# Reading a nanobody interface, swap by swap

The target is a bacterial antibiotic biosynthesis monooxygenase.

Target sequence: MLLLKIATTRTWHGIVPIEKAEAFQNYLKNTGIAEAKALSGNKGAYIYSLSQGEFEHFFMVSYWENIKSIHSFAGSNPHIAVTYPEDNKYCLISDPIVLHHEVQKVPLEFPLYL

Starting nanobody, numbered sequentially along the chain: EVQLLESGGGEVQPGGSLRLSCAASGFTFSSSIMSWYRQAPGKQREWVSTITPDGSTYYAESVKGRFTISRDNAKNTLYLQMSSLRAEDTAVYYCATYYNDGTATTNIRTHYWGQGTLVTVKP

Predicted structure:
């Protein structure tokens, strides 16, 4: 079993109406997820979602070697959420700010699966 | 003024091969991330492959080992070599690039697409 490296996470949050959720998930997979995973220094990108009321809440959590490698995805203002002109097709309400956290240590016996 | 023009599509038997090309103009091709996407009838557009300016390549799981993306920066041309083609590869294939644009408070990613080239793999 290999130790997981220390990494930086980037967490984006947005919501869409439930009837748009399946289409938006596929859209997010093919844009944000695919594009993040194709960059040097990316260690993974994952979608989590939760229905709450009339909305589906989406979280895109991506893992990076360091904050510098996130610049290749998010540009010079990495705390500002990356948005797409086509987001309006899904009635997306996006958080304007994203959070970054350093991953400290994880137990060797508790794999990071998402 | 970004222009992307795909070519090389056509009909092919299962197991066959095709090479797609994308002629690019109106931007600095050599410093841009370039991608292929595809859209089957009735489906949403899906990512296929990406090549970075430094030549690193990335593939959707469904095409790994069968498709090869490449670029010729001297000719401003992106390629997709497709082999071992299957019926589920039937789609319109699009060349794409993107860049982040915005203000001090926004970060907007804009994609630019070609018109697409149709690949049909006969059942």
């Amino acid at each position: 079993m290999l130790l997981l490296k220390i990494a930086t996470t980037r967490t984006w949050h947005g919501i869409v109406p439930i009837e748009k959720a399946e289409a938006f998930q596929n859209y997010l997979k093919n844009t944000g997820i695919a594009e993040a995973k194709a960059l040097s220094g990316n260690k993974g990108a994952y979608i989590y979602s939760l229905s709450q009321g009339e909305f589906e809440h989406f979280f895109m959590v991506s893992y990076w070697e360091n904050i510098k490698s996130i610049h290749s995805f998010a540009g010079s203002n990495p705390h500002i959420a990356v948005t797409y002109p086509e987001d309006n097709k899904y009635c997306l309400i996006s958080d304007p700010i994203v959070l970054h956290h350093e991953v400290q240590k994880v137990p060797l016996e508790f794999p990071l699966y998402l | 003024e970004v222009q992307l023009l795909e070519s090389g599509g056509g009909e092919v038997q299962p197991g066959g091969s095709l090479r797609l090309s994308c002629a690019a103009s109106g931007f600095t091709f050599s410093s841009s991330i370039m991608s292929w996407y595809r859209q089957a009838p009735g489906k949403q557009r899906e990512w296929v492959s990406t090549i970075t300016p430094d030549g690193s390549t990335y593939y959707a799981e469904s095409v790994k080992g069968r498709f090869t993306i490449s670029r010729d920066n001297a000719k401003n041309t992106l390629y997709l070599q497709m082999s071992s083609l299957r019926a589920e590869d039937t789609a319109v294939y699009y060349c794409a690039t993107y860049y982040n644009d915005g203000t001090a408070t926004t970060n907007i990613r804009t994609h630019y697409w070609g018109q697409g080239t149709l690949v049909t793999v006969k059942p």

All structures and outcomes here are computed predictions, untested by experiment.

## 1. Positions 98 and 108

We swap Y to R at position 98 and I to Q at position 108, both in the binder's CDR3. Y98 rests against target E35, and I108 against target P85. Would these swaps strengthen the binder's grip?

No, the predicted grip is far weaker, and the binder has no reliable placement. Lost packing may be responsible, but we cannot separate the two swaps.

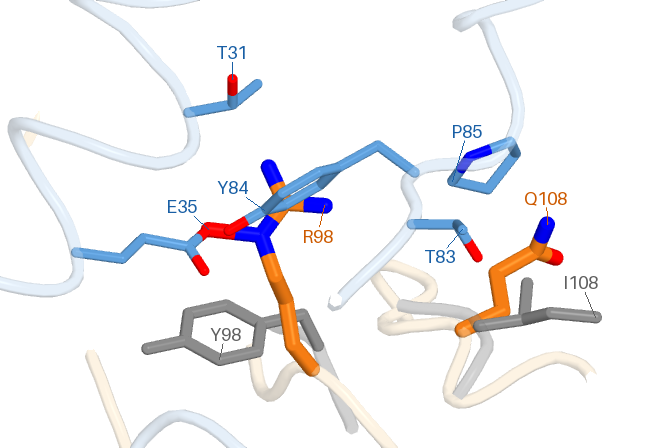
Y to R at position 98 and I to Q at position 108, with old side chains gray, new ones orange, and target T31, E35, T83, Y84 and P85 blue. Throughout, dashed lines are the polar contacts of just the one model drawn; the text follows the consensus of the predictions, so the two can differ.

## 2. Positions 58 and 109

This variant has Y to F at position 58, in CDR2, and R to K at position 109, in CDR3. Y58 lies against target A38. R109 forms a salt bridge with target E35, hydrogen bonds to the backbones of F73 and T83, and leans on F73, V82 and Y84. Could this pair cost the binder some grip?

Yes, the computed grip loosens greatly, leaving the contacts uncertain. Lysine keeps the charge but lacks arginine's flat, branched hydrogen-bonding tip. That may matter, as may the missing hydroxyl at 58.

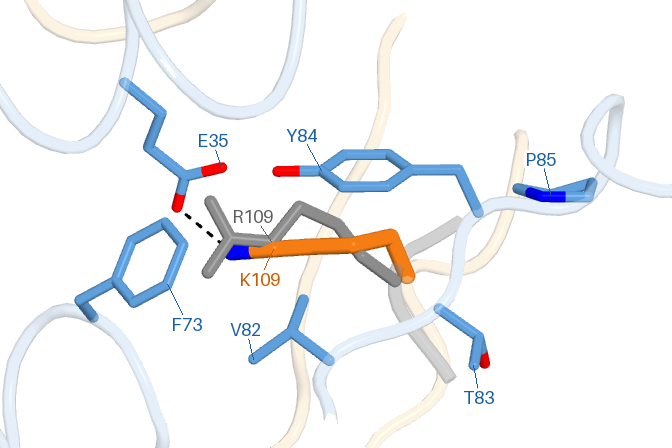
R to K at position 109, with target E35, F73, V82, T83, Y84 and P85.

## 3. Position 52

Take T to E at position 52, a CDR2 residue that only grazes target A38. Does this variant bind more tightly or more loosely than the running best?

Far more loosely, the prediction says, with no dependable arrangement of the chains. Perhaps a longer, charged side chain is hard to accommodate beside a nonpolar alanine.

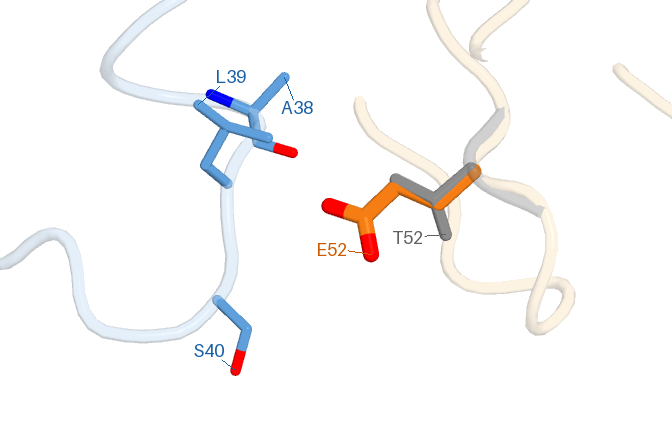
T to E at position 52, overlaid on the earlier pose, with target A38, L39 and S40.

## 4. Position 98

Swapping Y to S at position 98 removes the ring that lies against target E35. What would you expect this to do to binding?

It is predicted to weaken it sharply, and the binder's position becomes unclear. Serine offers a hydroxyl but little bulk, which suggests that tyrosine's size and reach matter here.

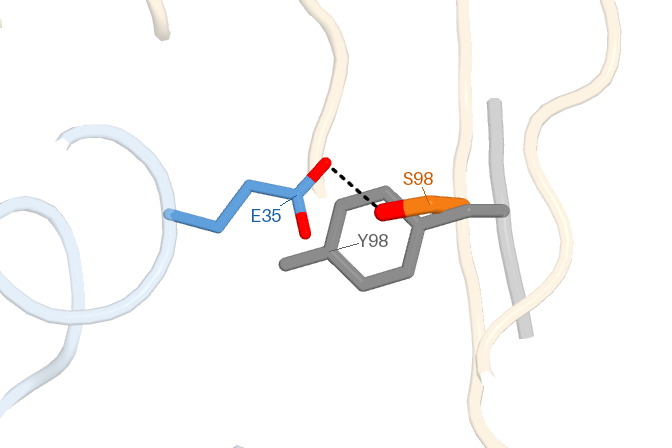
Y to S at position 98, with target E35.

## 5. Position 107

Consider N to D at position 107, in CDR3. N107 hydrogen bonds to the backbone of target A74, sits against I80 and V82, and pairs backbone to backbone with T83. How should binding compare with the running best?

It is likely much impaired, and the prediction yields no trustworthy contacts. Aspartate has nearly the same shape, but its charged side chain cannot donate a hydrogen bond, a plausible problem beside the target's backbone.

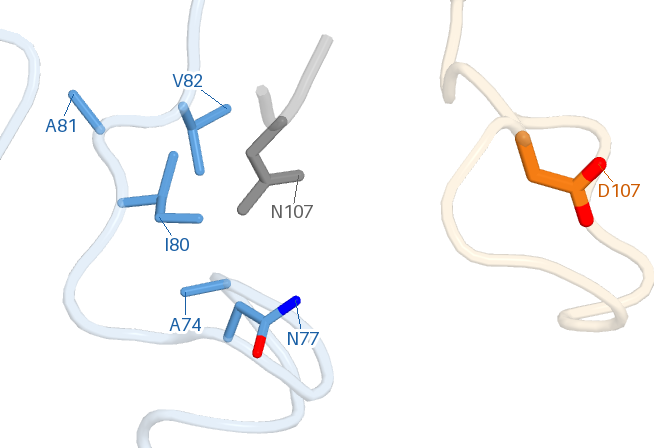
N to D at position 107, overlaid on the earlier pose, with target A74, N77, I80, A81 and V82.

## 6. Position 109

Now swap R to F at position 109, where arginine links target E35 with F73, V82, T83 and Y84. Is this variant an improvement?

No, it is a large predicted step backward, without a settled binding geometry. A ring can pack, but it cannot replace the salt bridge or side-chain hydrogen bond, so those polar contacts probably count.

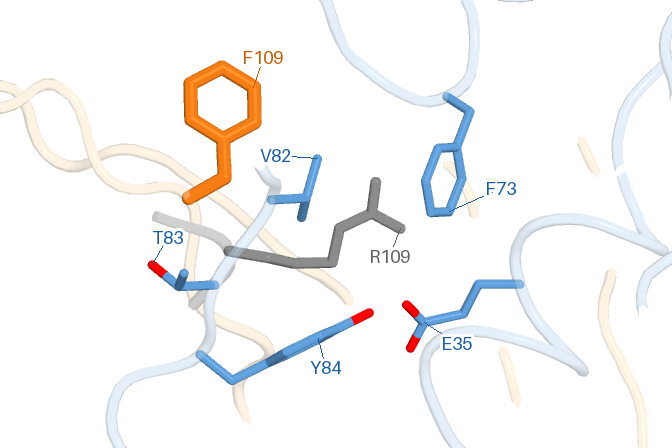
R to F at position 109, overlaid on the earlier pose, with target E35, F73, V82, T83 and Y84.

## 7. Positions 105 and 109

We combine T to I at position 105 with R to L at position 109. T105, in CDR3, just brushes target I80, while R109 holds the salt bridge to target E35. Would two hydrophobic side chains strengthen the grip?

No, the modelled grip weakens greatly, and the new contacts cannot be read. Losing arginine is a likely cause, although isoleucine's share is unknown.

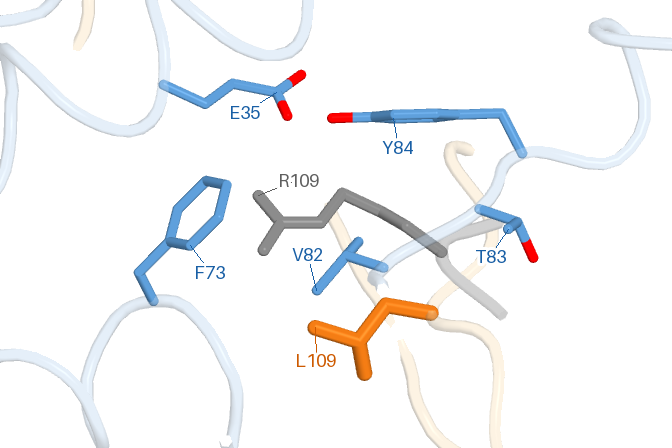
R to L at position 109, overlaid on the earlier pose, with target E35, F73, V82, T83 and Y84.

## 8. Position 105

Here the swap is T to Y at position 105, where threonine lightly touches target I80. Could the larger side chain cost some grip?

No, the predicted grip tightens, and this variant becomes the running best. Y105 still only brushes I80, and binder Y37 loses its hydrogen bond to target E35. These contacts do not explain the gain.

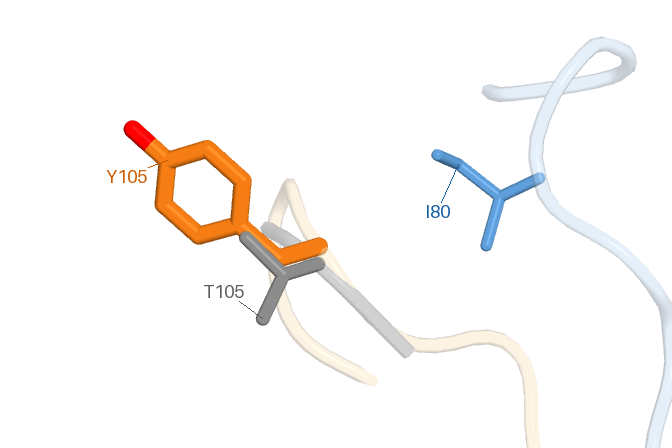
T to Y at position 105, with target I80.

## 9. Positions 100 and 109

With Y105 carried forward, we swap N to G at position 100 and R to Y at position 109. N100, in CDR3, skims target F73, A74 and V82. R109 still pairs with target E35 and now also hydrogen bonds to Y84. Is binding tighter or looser?

It is computed to be far looser, with no credible placement. Tyrosine cannot supply a positive charge, and glycine may make the loop floppier. Either could contribute.

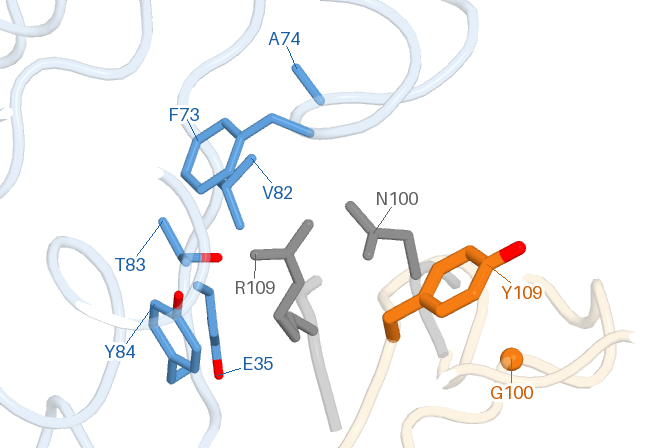
R to Y at position 109 and N to G at position 100, overlaid on the earlier pose, with target E35, F73, A74, V82, T83 and Y84.

## 10. Position 105

Try Y to D at position 105, replacing the ring that grazes target I80. What, if anything, would you expect to happen to binding?

Predicted binding falls steeply, and the complex is poorly defined. A carboxylate prefers water and may be a poor neighbor for the nonpolar I80.

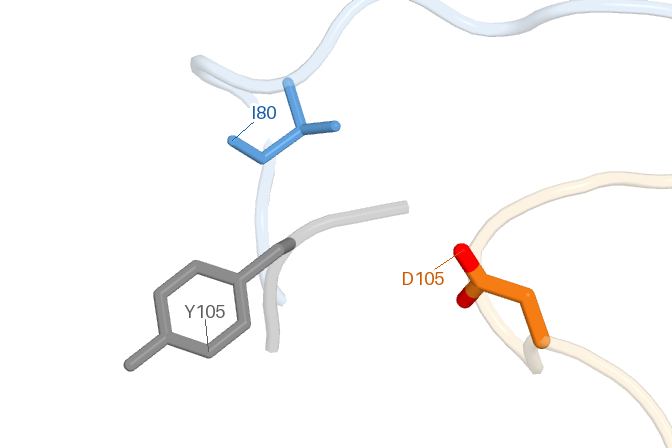
Y to D at position 105, overlaid on the earlier pose, with target I80.

## 11. Positions 58 and 106

This variant joins Y to F at position 58 with T to W at position 106. In the running best, Y58 contacts target A38 and L39 and hydrogen bonds to the backbone of S40. T106, in CDR3, scarcely reaches target I80. How should binding compare?

It is expected to be much worse, with no reliable structure to inspect. The lost hydroxyl, crowding by tryptophan, or both could explain it.

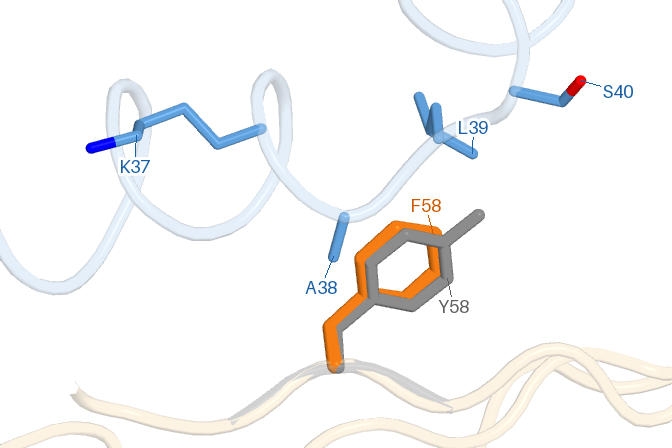
Y to F at position 58, overlaid on the earlier pose, with target K37, A38, L39 and S40.

## 12. Position 52

We return to T to E at position 52, now alongside Y105. T52 still makes only glancing contact with target A38. Is the swap an improvement in this setting?

No, it is again a large predicted setback. E52 finds no lasting partner. In the binder's framework, Y37 loses its hydrogen bond to target N30, and Q44 lets go of target A23. This suggests that glutamate disturbs how the whole binder sits.

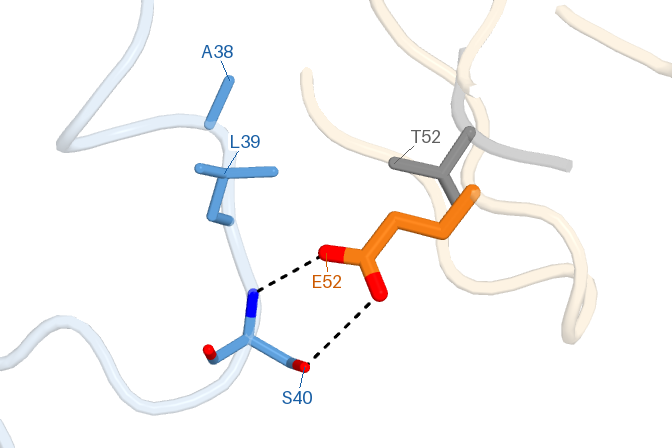
T to E at position 52, with target A38, L39 and S40.

## 13. Positions 104 and 107

We swap A to L at position 104 and N to E at position 107. A104, in CDR3, faintly touches target N77 and I80, while N107 bonds to target A74 and T83 beside I80 and V82. Would longer side chains strengthen the grip?

No, the computed grip is far weaker and the docking uncertain. Glutamate, like aspartate, lacks asparagine's donor group, though leucine may also be at fault.

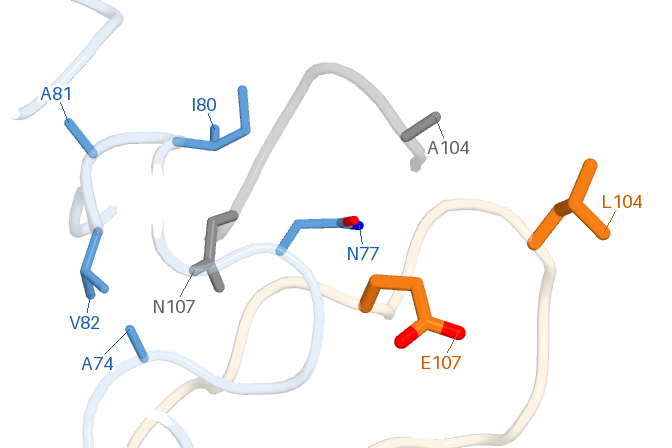
N to E at position 107 and A to L at position 104, overlaid on the earlier pose, with target A74, N77, I80, A81 and V82.

## 14. Positions 104 and 105

Take A to D at position 104 together with Y to T at position 105. Both old residues brush target I80, and A104 also grazes target N77. Could this cost some grip?

Yes, a great deal in the prediction, which leaves the interface unresolved. Restoring threonine undoes the earlier favorable swap, and an acid near I80 may add to the penalty.

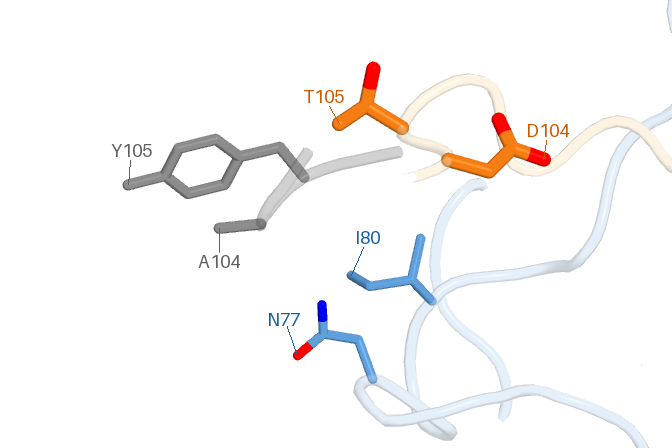
A to D at position 104 and Y to T at position 105, overlaid on the earlier pose, with target N77 and I80.

## 15. Position 98

Swapping Y to L at position 98 replaces the ring against target E35 with a branched hydrocarbon. Does the variant bind more tightly or more loosely?

Much more loosely, as modelled. L98 only skims target F73, A74 and V82. Binder Y37 loses its hydrogen bond to target N30, and binder Q44 loses its packing against target A23 and its bond to N26. As with serine, the replacement apparently cannot provide the ring's support.

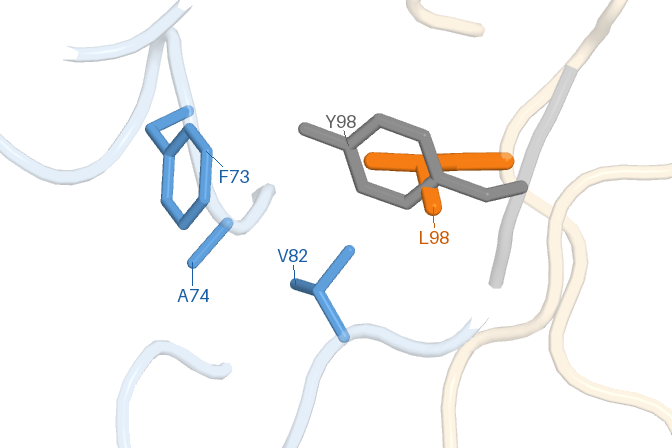
Y to L at position 98, with the old binder overlaid on the new pose beside target F73, A74 and V82.

## 16. Position 108

Consider I to T at position 108, where isoleucine rests on target P85. What would you expect this to do to binding?

It is predicted to weaken it greatly. Yet T108 keeps the P85 contact and adds a hydrogen bond to target T83. Binder N107 gains a bond to the backbone of target I80, and binder R109 settles against target F73, while binder Q44 loses target N26. The contacts do not readily explain so large a drop, though isoleucine's greater nonpolar surface may matter.

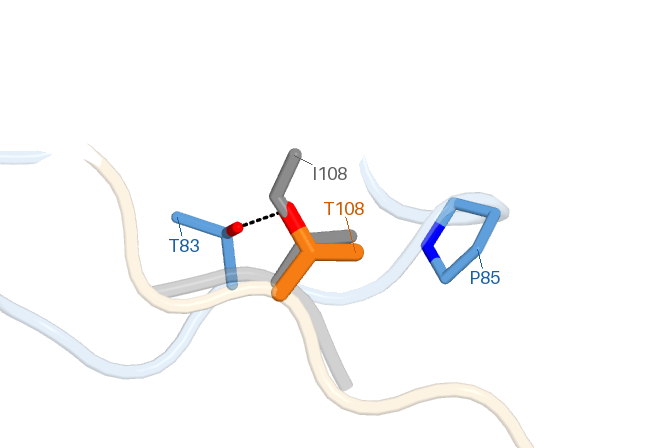
I to T at position 108, with target T83 and P85.

## 17. Positions 54 and 102

We swap D to G at position 54, in CDR2, and G to E at position 102, in CDR3. Neither old residue touches the target consistently. Is this variant an improvement over the running best?

Yes, a large predicted improvement, and both swaps are kept. G54 still has no regular partner, whereas E102 lies against target G75 and hydrogen bonds to the backbone of S76. Carboxylates suit exposed backbone amides, so this foothold may help, but no variant separates it from the swap at 54.

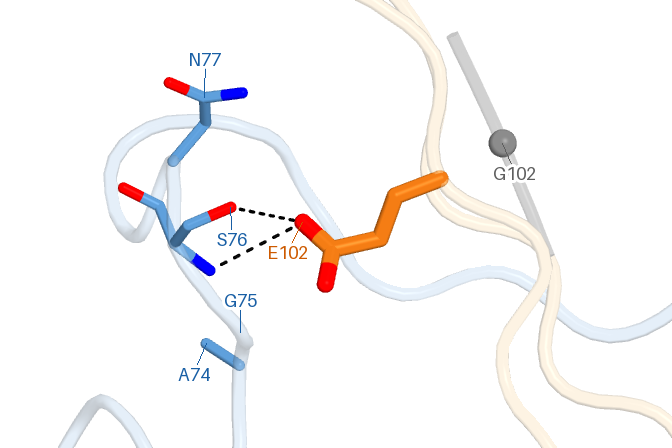
G to E at position 102, with target A74, G75, S76 and N77.

## What does this target want?

The overall best carries G54, E102 and Y105, and is predicted to bind far better than the start, with a confidently modelled interface.

Its sequence: EVQLLESGGGEVQPGGSLRLSCAASGFTFSSSIMSWYRQAPGKQREWVSTITPGGSTYYAESVKGRFTISRDNAKNTLYLQMSSLRAEDTAVYYCATYYNDETAYTNIRTHYWGQGTLVTVKP

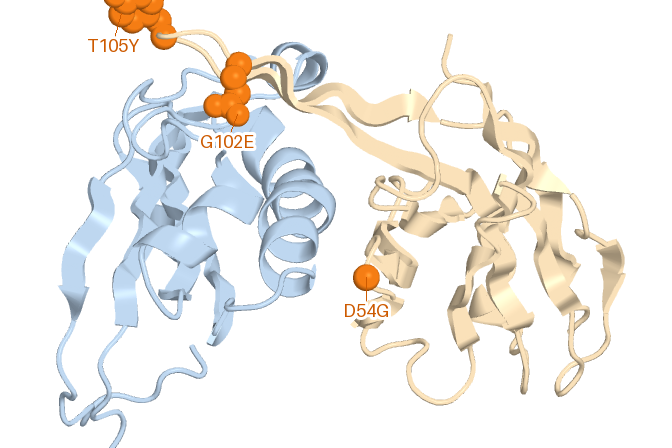
The final complex, with the target pale blue, the binder pale orange, and side chains that differ from the start as orange spheres.

The predictions favor a CDR3 that connects the target's helical E35 with its stretch from F73 to P85. On the binder, that means arginine at 109 for charge and hydrogen bonding, a neutral amide at 107, a tyrosine ring at 98 and nonpolar isoleucine at 108. Binder H111, never varied, also bonds to target E35.

Along the target's helix from A23 to A38, the modelled contacts come from binder Y37, Q44, W47, T50 and Y58. Around this core, the predictions favor tyrosine at 105, and glutamate at 102 together with glycine at 54.

They disfavor acids at binder positions 52, 105 and 107, smaller residues at 98 and 108, and every tested variant lacking R109. Even a lightly touching position can be sensitive, and an added hydrogen bond does not guarantee stronger predicted binding.